# Fitting a minibinder to a TetR family regulator

The binder covers a mostly helical surface, a mix of charged and hydrophobic side chains, on a TetR family transcriptional regulator from Candidatus Koribacter versatilis.

Target sequence: MFKEHLSKGKASRAQIYETAIRLFRERGFEETTMRDIGAELGGAASAAYYYFKGKDAIVLEYYDEIQRKHEVLVNEMMAHEKDPAKRIAQIHHLKLDILKSDRRIMGALLRYAGEPESELSFFSAKTRGLRQAAMKLFAEAIADADLPPDMAQVLPTMLWASHMGILLYFLYDKSAEQKNTRMLVDRGTQLLMGFIKVAKNPLLRPIRRKTLEFVQEAGLAPSA

Starting 90-residue minibinder: MRFRFDDRFDFAFRGNYRFRSFYPNSSTGRYLYTLRFTDKDDADDAIRELERRGIRPYLYTRDDGGDDYDDDDDVIYEVYFIRRSLRRRR

A model of the two together, with the target as the first chain:
Amino acid sequence: MFKEHLSKGKASRAQIYETAIRLFRERGFEETTMRDIGAELGGAASAAYYYFKGKDAIVLEYYDEIQRKHEVLVNEMMAHEKDPAKRIAQIHHLKLDILKSDRRIMGALLRYAGEPESELSFFSAKTRGLRQAAMKLFAEAIADADLPPDMAQVLPTMLWASHMGILLYFLYDKSAEQKNTRMLVDRGTQLLMGFIKVAKNPLLRPIRRKTLEFVQEAGLAPSA
Amino acid sequence: MRFRFDDRFDFAFRGNYRFRSFYPNSSTGRYLYTLRFTDKDDADDAIRELERRGIRPYLYTRDDGGDDYDDDDDVIYEVYFIRRSLRRRR
């Protein structure tokens, strides 16, 4: 005769991911170990390691989730907003809206943003798809702005770089509801539009072409 | 945590899925909803239901863990949509 063996629940990949993000929010990123994540679901550290090589892999998936939420909100906004300046500002604001409750976890991850060896940096191979998706949103925001072709090719990269700077500023912004960051976005976009108007001047075409060549040589924009 | 938005939809989505909401902007009263399916036909049914109701769906697919895992290596189908809060008056 046999007895049905009631195994303890085996945590799914989704359960491990969601548990990890919750613990990062509640306890902090540095303070949460892969063992803690496994233990929260009744297992050992091997339960978490079965699906993820470490906390970095979990964070990369978290970045993907943020990007997906951002894309949906931006696409919905752009269905009704046609002004390029307002579109650019809203792309920034909508990301801040997504991240406002996660500033603690994002602040803890900041140490990796510029680290040359980190897969979590803004420029790593692992985040290339995220960069390109974000640049595409900015490219779509300005698609109808009647820009010179060289400017249209380089501007999404510059907007993405400013977006990263805005996010870093946001993490340190102690003002009520991060009003200083929100004002920086609005006023920075106004300054950008003024710069674009000047930079469209045909006499500046050689400078624009050199800028595009530099950005392409750095691998931050596609070659013509 | 228990949410009330499931009780406010006058339709149901087929199959097994996980449901989430995110409130990006309190001044608009609009929520971002996520449905996560493991079955493509169930995701397609949800997309058709949303479209029938005039709600724009956004579909993303992702690999749920890559190779060498158990049954959990299936593709995940994520359906996003935006809807006004169904909460009653304050």

All structures and binding changes here are computed predictions, not measurements. Mutations always refer to the binder, and each round modifies the parent, the best design so far.

## Round 1: R18P/R20W/E78D

R18 and R20 form salt bridges with target E18, as E78 does with target R68. If built, would this variant outbind the parent?

Prediction: Probably not; it would fall far short. No reliable binding position emerges. Lost charge pairing and a proline within a strand could both contribute.

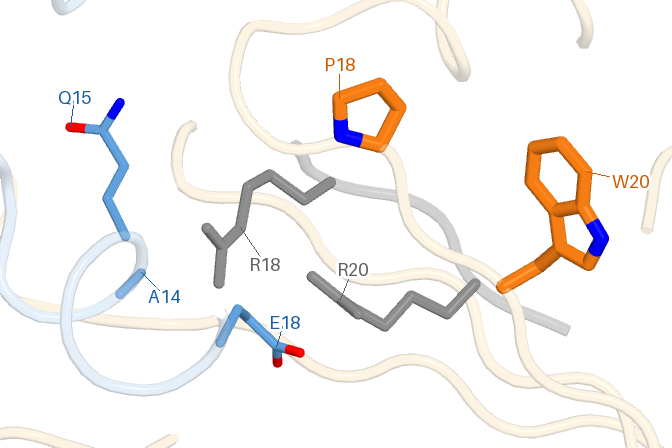
R20W and R18P near target A14, Q15 and E18, with old side chains gray, new ones orange and target residues blue. The close-ups each come from a single predicted structure, whose polar contacts are dashed; the description keeps to bonds found in a majority of the models.

## Round 2: P24D

Loop residue P24 rests against target L73. What is the expected effect on binding?

Prediction: Diminished binding. The aspartate finds no lasting partner, the binder shifts, and its F22 leaves target I98. A charge probably suits this hydrophobic patch poorly.

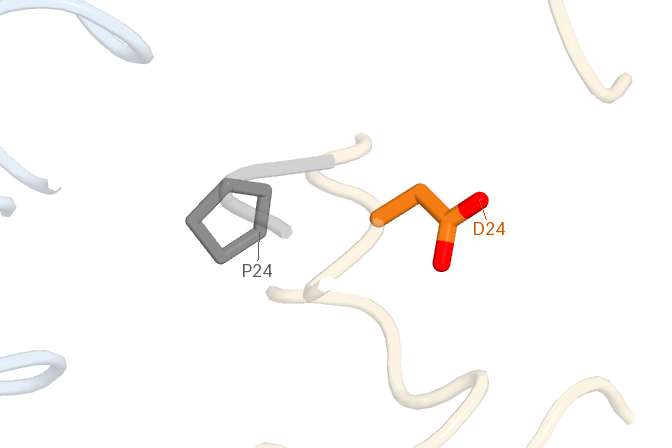
P24D, with the old binder overlaid on the new pose.

## Round 3: F22L/Y58I/G65W

F22 touches target I98, while G65 has no steady partner. Y58 lies against target V72 and N75 and hydrogen-bonds to E76. What are these mutations likely to do to binding?

Prediction: Likely diminish it sharply. The binder cannot be placed with confidence. Smaller side chains may fail to fill the space the aromatic rings leave.

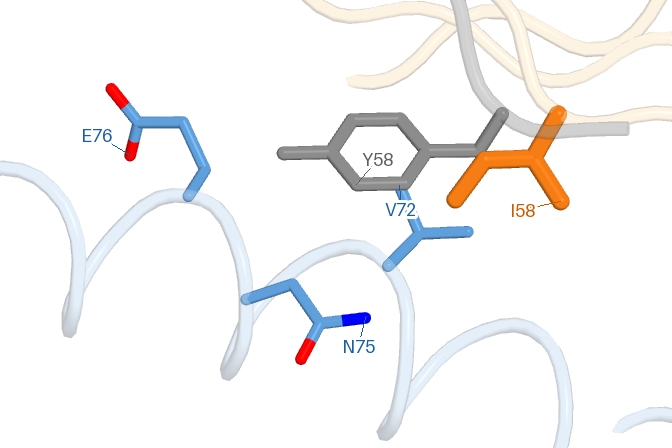
Y58I beside target V72, N75 and E76.

## Round 4: P24K/Y60Q/E78W

P24 meets target L73, and E78 pairs with target R68. Y60 covers target R68 and V72 and hydrogen-bonds to E71. Should we expect stronger or weaker binding?

Prediction: Much weaker. With no dependable pose, the cause is uncertain, though removing both a ring and an acid from around target R68 looks costly.

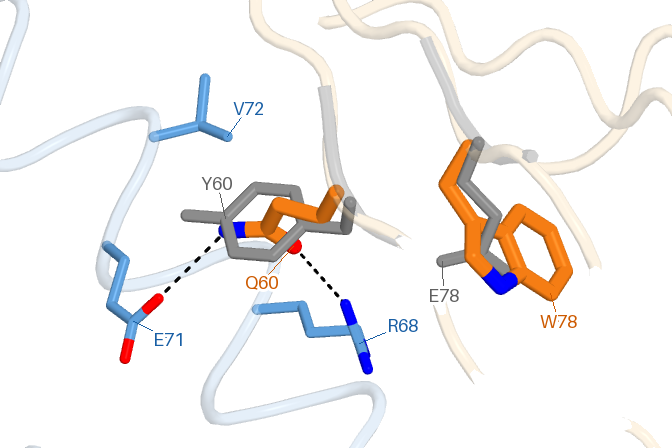
Y60Q and E78W with target R68, E71 and V72.

## Round 5: R36Y/Y58M/D72E

R36 pairs with target E18 but sits near the like-charged R68. Y58 contacts target V72, N75 and E76; binder D72 has no stable contact. Do these mutations weaken predicted binding?

Prediction: Yes, they do. The binder moves, its Y36 and E72 engage nothing steadily, and M58 retains only target V72. The lost polar contacts may explain the drop.

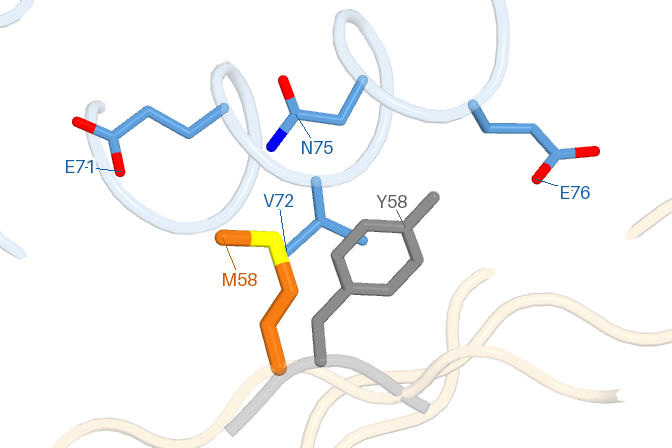
Y58M near target E71, V72, N75 and E76.

## Round 6: Y58R/Y69R

Y58 again starts against target V72, N75 and E76, while binder Y69 lacks a steady partner. Would this variant beat the parent at binding?

Prediction: Probably not; it would fall short. In a shifted pose, R69 stays unengaged and R58 touches target V72 without pairing with E76. A nearby opposite charge does not guarantee a salt bridge.

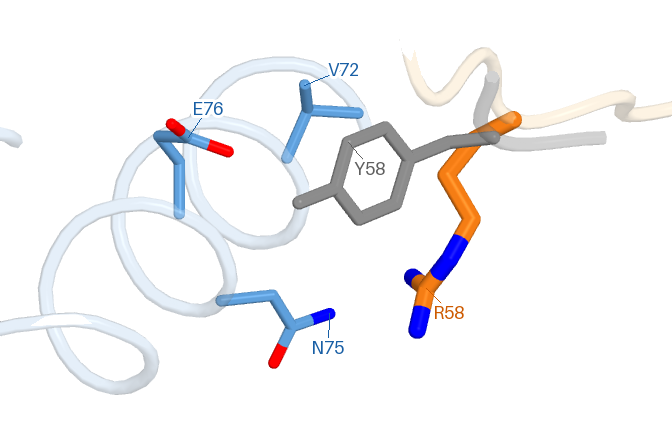
Y58R alongside target V72, N75 and E76.

## Round 7: F22Y/P24D

F22 and P24 touch target I98 and L73, respectively. In short, what effect on binding is expected?

Prediction: A decrease. The binder shifts, Y22 loses its hold, and D24 only grazes target K100. P24D was unfavorable alone, and the tyrosine apparently cannot rescue it.

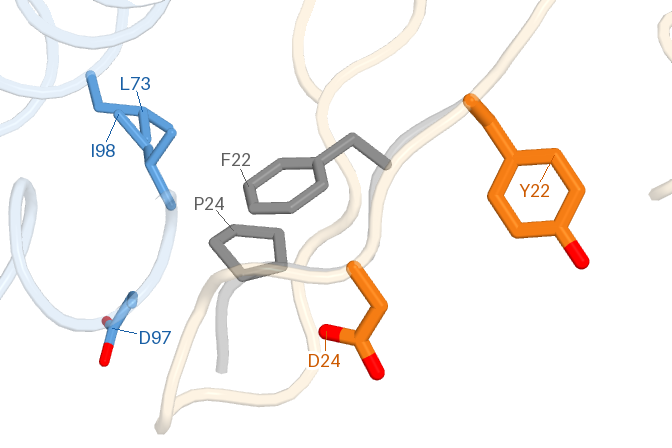
F22Y and P24D near target L73, D97 and I98.

## Round 8: P24I/D63P/D64N

P24 contacts target L73, D63 has no regular partner, and D64 pairs with target R13. What is likely to happen to binding?

Prediction: It likely improves, making this the parent. I24 keeps target L73, and N64 brushes target R13 and Y51. P63 nestles against target R13 and hydrogen-bonds to it through the backbone. Isoleucine may suit the hydrophobic patch while proline steadies the chain, but their effects cannot be separated.

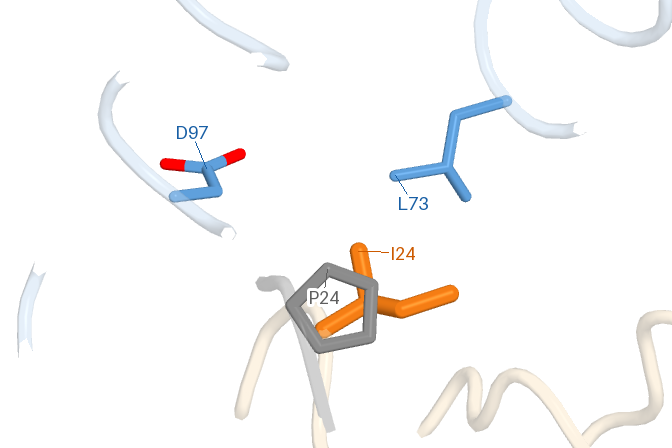
P24I beside target L73 and D97.

## Round 9: Y69Q/E78K/Y80F

Y69 has no lasting contact, E78 pairs with target R68, and Y80 lies on target R68 and V72. Is modelled binding stronger or weaker?

Prediction: Weaker. K78 pairs with target E18 and E65, F80 meets target R68 and K69, and binder Q69 remains free. The charge reversal may pull the binder out of position, as its R20 loses target E18.

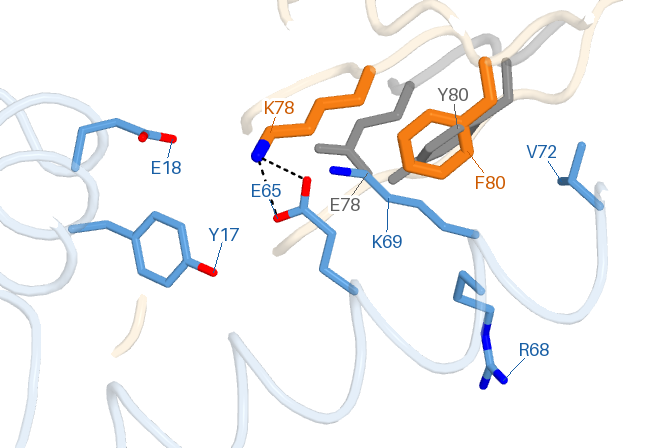
Y80F and E78K among target E18, E65, R68, K69 and V72.

## Round 10: F22Q

F22, on the first strand, now rests on target D97 and I98. Does glutamine weaken predicted binding?

Prediction: No, it strengthens it, and the mutation is kept. Q22 hydrogen-bonds to target K69 and the backbone of I98, while binder S26 gains hydrogen bonds to target D97. The amide seems to satisfy polar groups that a phenyl ring cannot.

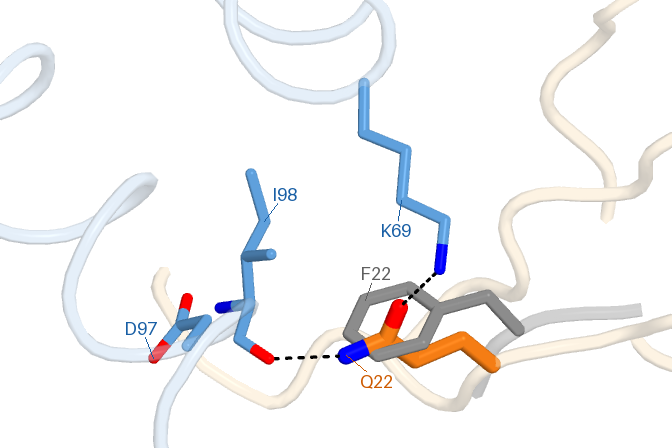
F22Q with target K69, D97 and I98.

## Round 11: R2F

R2 sits in a loop without steady target contact. Would the phenylalanine variant outbind the parent?

Prediction: Probably not; they would be about even. F2 finds no partner either, and the parent stays.

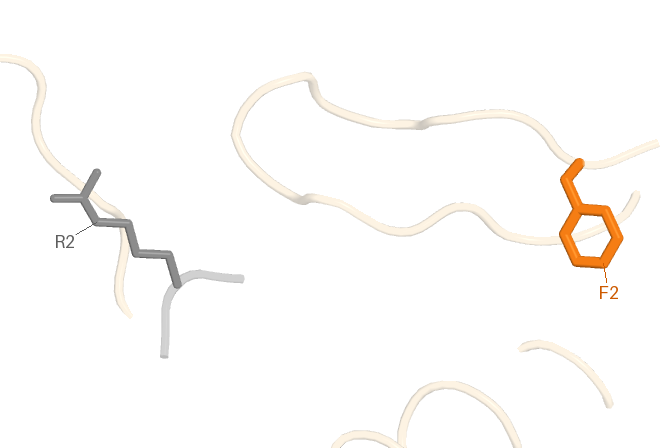
R2F, with the old binder superimposed on the new pose.

## Round 12: R18S/L32P

R18 pairs with target E18, and L32 sits against target K69, V72 and L73. How is binding expected to respond?

Prediction: It should drop steeply. S18 loses the salt bridge, P32 loses target V72, and the displaced binder gives up its Q22 hydrogen bonds. Proline lacks a backbone amide hydrogen and may disrupt the second strand.

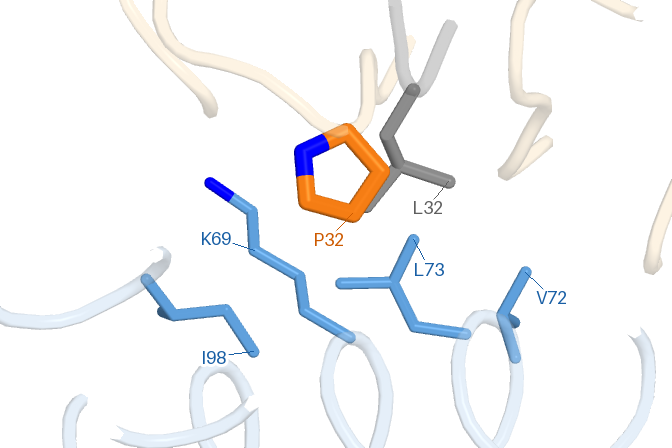
L32P near target K69, V72, L73 and I98.

## Round 13: R2F/D67K

Neither loop residue contacts the target consistently. What is this pair likely to do to binding?

Prediction: Likely enhance it, so both mutations carry forward. K67 lies along target Y51, F52 and K53 and hydrogen-bonds to the backbones of Y49 and Y50. Binder F2 remains unengaged and was neutral alone, so the lysine probably deserves the credit. Its long chain offers packing surface and ends in a hydrogen-bond donor.

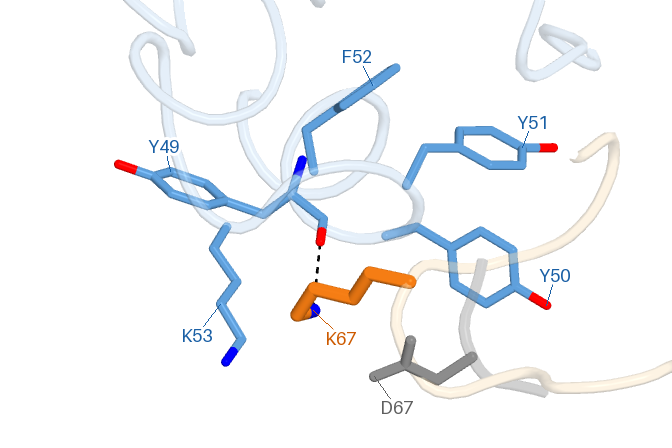
D67K beside target Y49 through K53, with the old binder overlaid on the new pose.

## Round 14: R18F

In this parent, R18 has no persistent partner. Stronger or weaker: which describes the variant's expected binding?

Prediction: Neither; about equal. F18 merely skims target E4, apparently adding little, and is not kept.

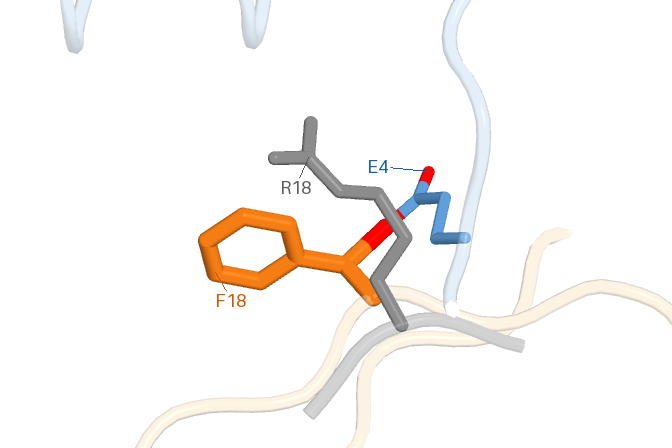
R18F near target E4.

## Round 15: S26P/Y60L

S26 hydrogen-bonds to target D97 and R182. Y60 covers target R68 and V72 and hydrogen-bonds to E71. Does this pair weaken modelled binding?

Prediction: Yes, greatly. The pose changes, with P26 just reaching target K100 and L60 keeping only target R68. Neither replacement has a hydroxyl, and the lost hydrogen bonds plausibly matter.

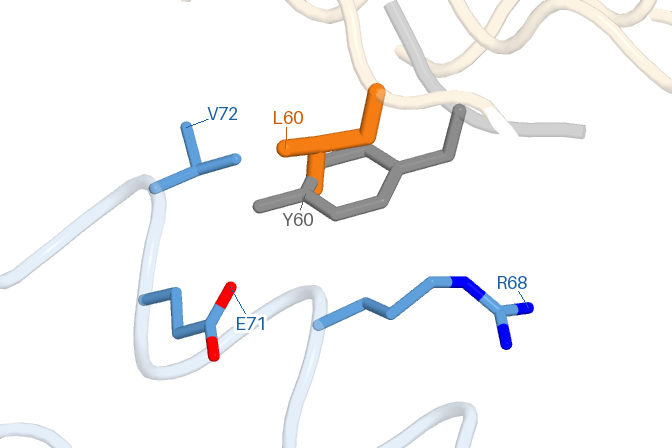
Y60L against target R68, E71 and V72.

## Round 16: Q22V/R56N

Q22 hydrogen-bonds to target K69 and I98, while R56 brushes target N75 and E76. Once built, would this variant bind better than the parent?

Prediction: Probably not; it would trail. N56 gains a hydrogen bond to target E76, but V22 only grazes target K69, D97 and I98. Losing glutamine's reach and polarity likely outweighs the gain.

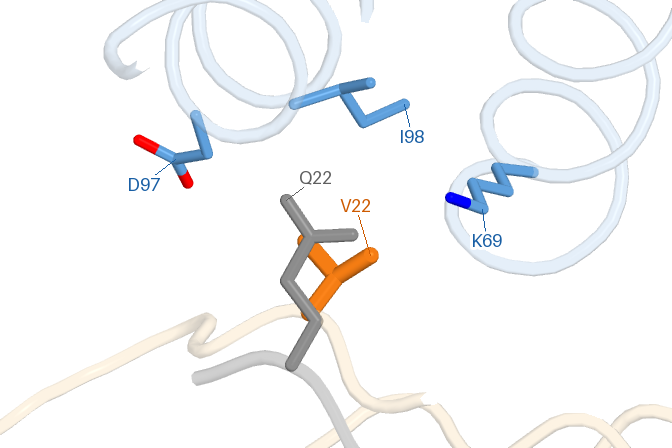
Q22V beside target K69, D97 and I98.

## Round 17: E78K

E78, on the fourth strand, pairs with target R68. What is the expected effect of reversing its charge?

Prediction: Diminished binding. K78 pairs with target E65 instead, and the binder shifts, losing packing between its Y60 and target V72. This isolated change suggests that the acid helps align the sheet.

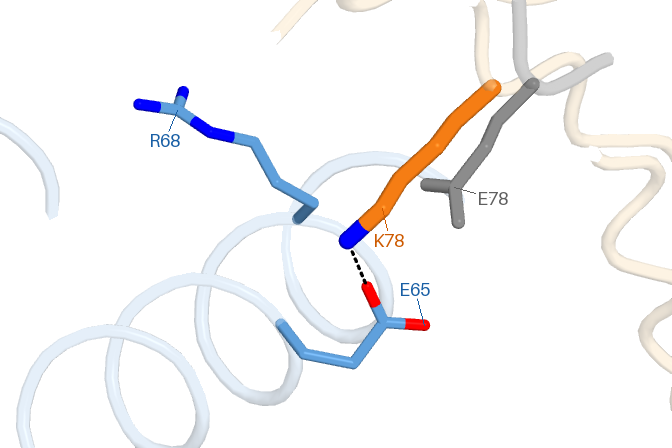
E78K with target E65 and R68.

## What this target wants

The best design comes from round 13 and carries R2F/F22Q/P24I/D63P/D64N/D67K. It has a confidently modelled interface and is predicted to bind far better than the start.

Final sequence: MFFRFDDRFDFAFRGNYRFRSQYINSSTGRYLYTLRFTDKDDADDAIRELERRGIRPYLYTRPNGGKDYDDDDDVIYEVYFIRRSLRRRR

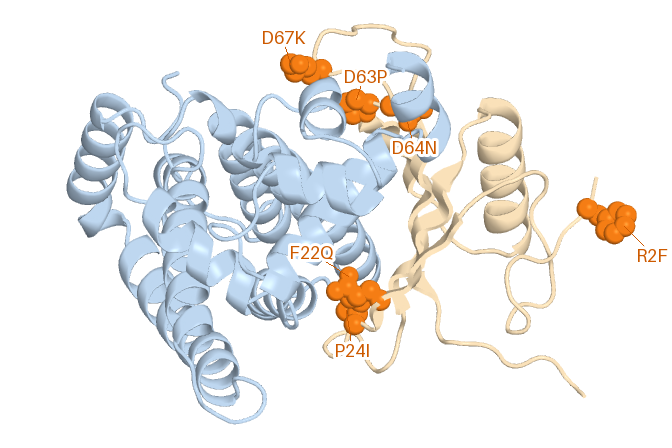
The final complex, with the target pale blue, the binder pale orange and mutated side chains as orange spheres.

At the center, the predictions favor hydrophobic binder residues (I24, L32, Y80 and I82) over target V72 and L73. Binder tyrosines 58 and 60 add packing and hydrogen bonds to target E76 and E71, though neither was mutated alone.

Around this center, they favor glutamine at binder position 22 for target K69 and I98, serine at 26 for target D97, and lysine at 67 for target Y49 through K53. Binder P63 fits against target R13. Charges match as well: binder R20 and R36 face target E18, binder R62 faces target E61, and binder E78 faces target R68.

The predictions disfavor aspartate at binder position 24 and lysine at 78. More tentatively, they argue against replacing the interface tyrosines or putting proline at strand positions 18 or 32. A new salt bridge appears to be a poor trade when it displaces the rest of the interface.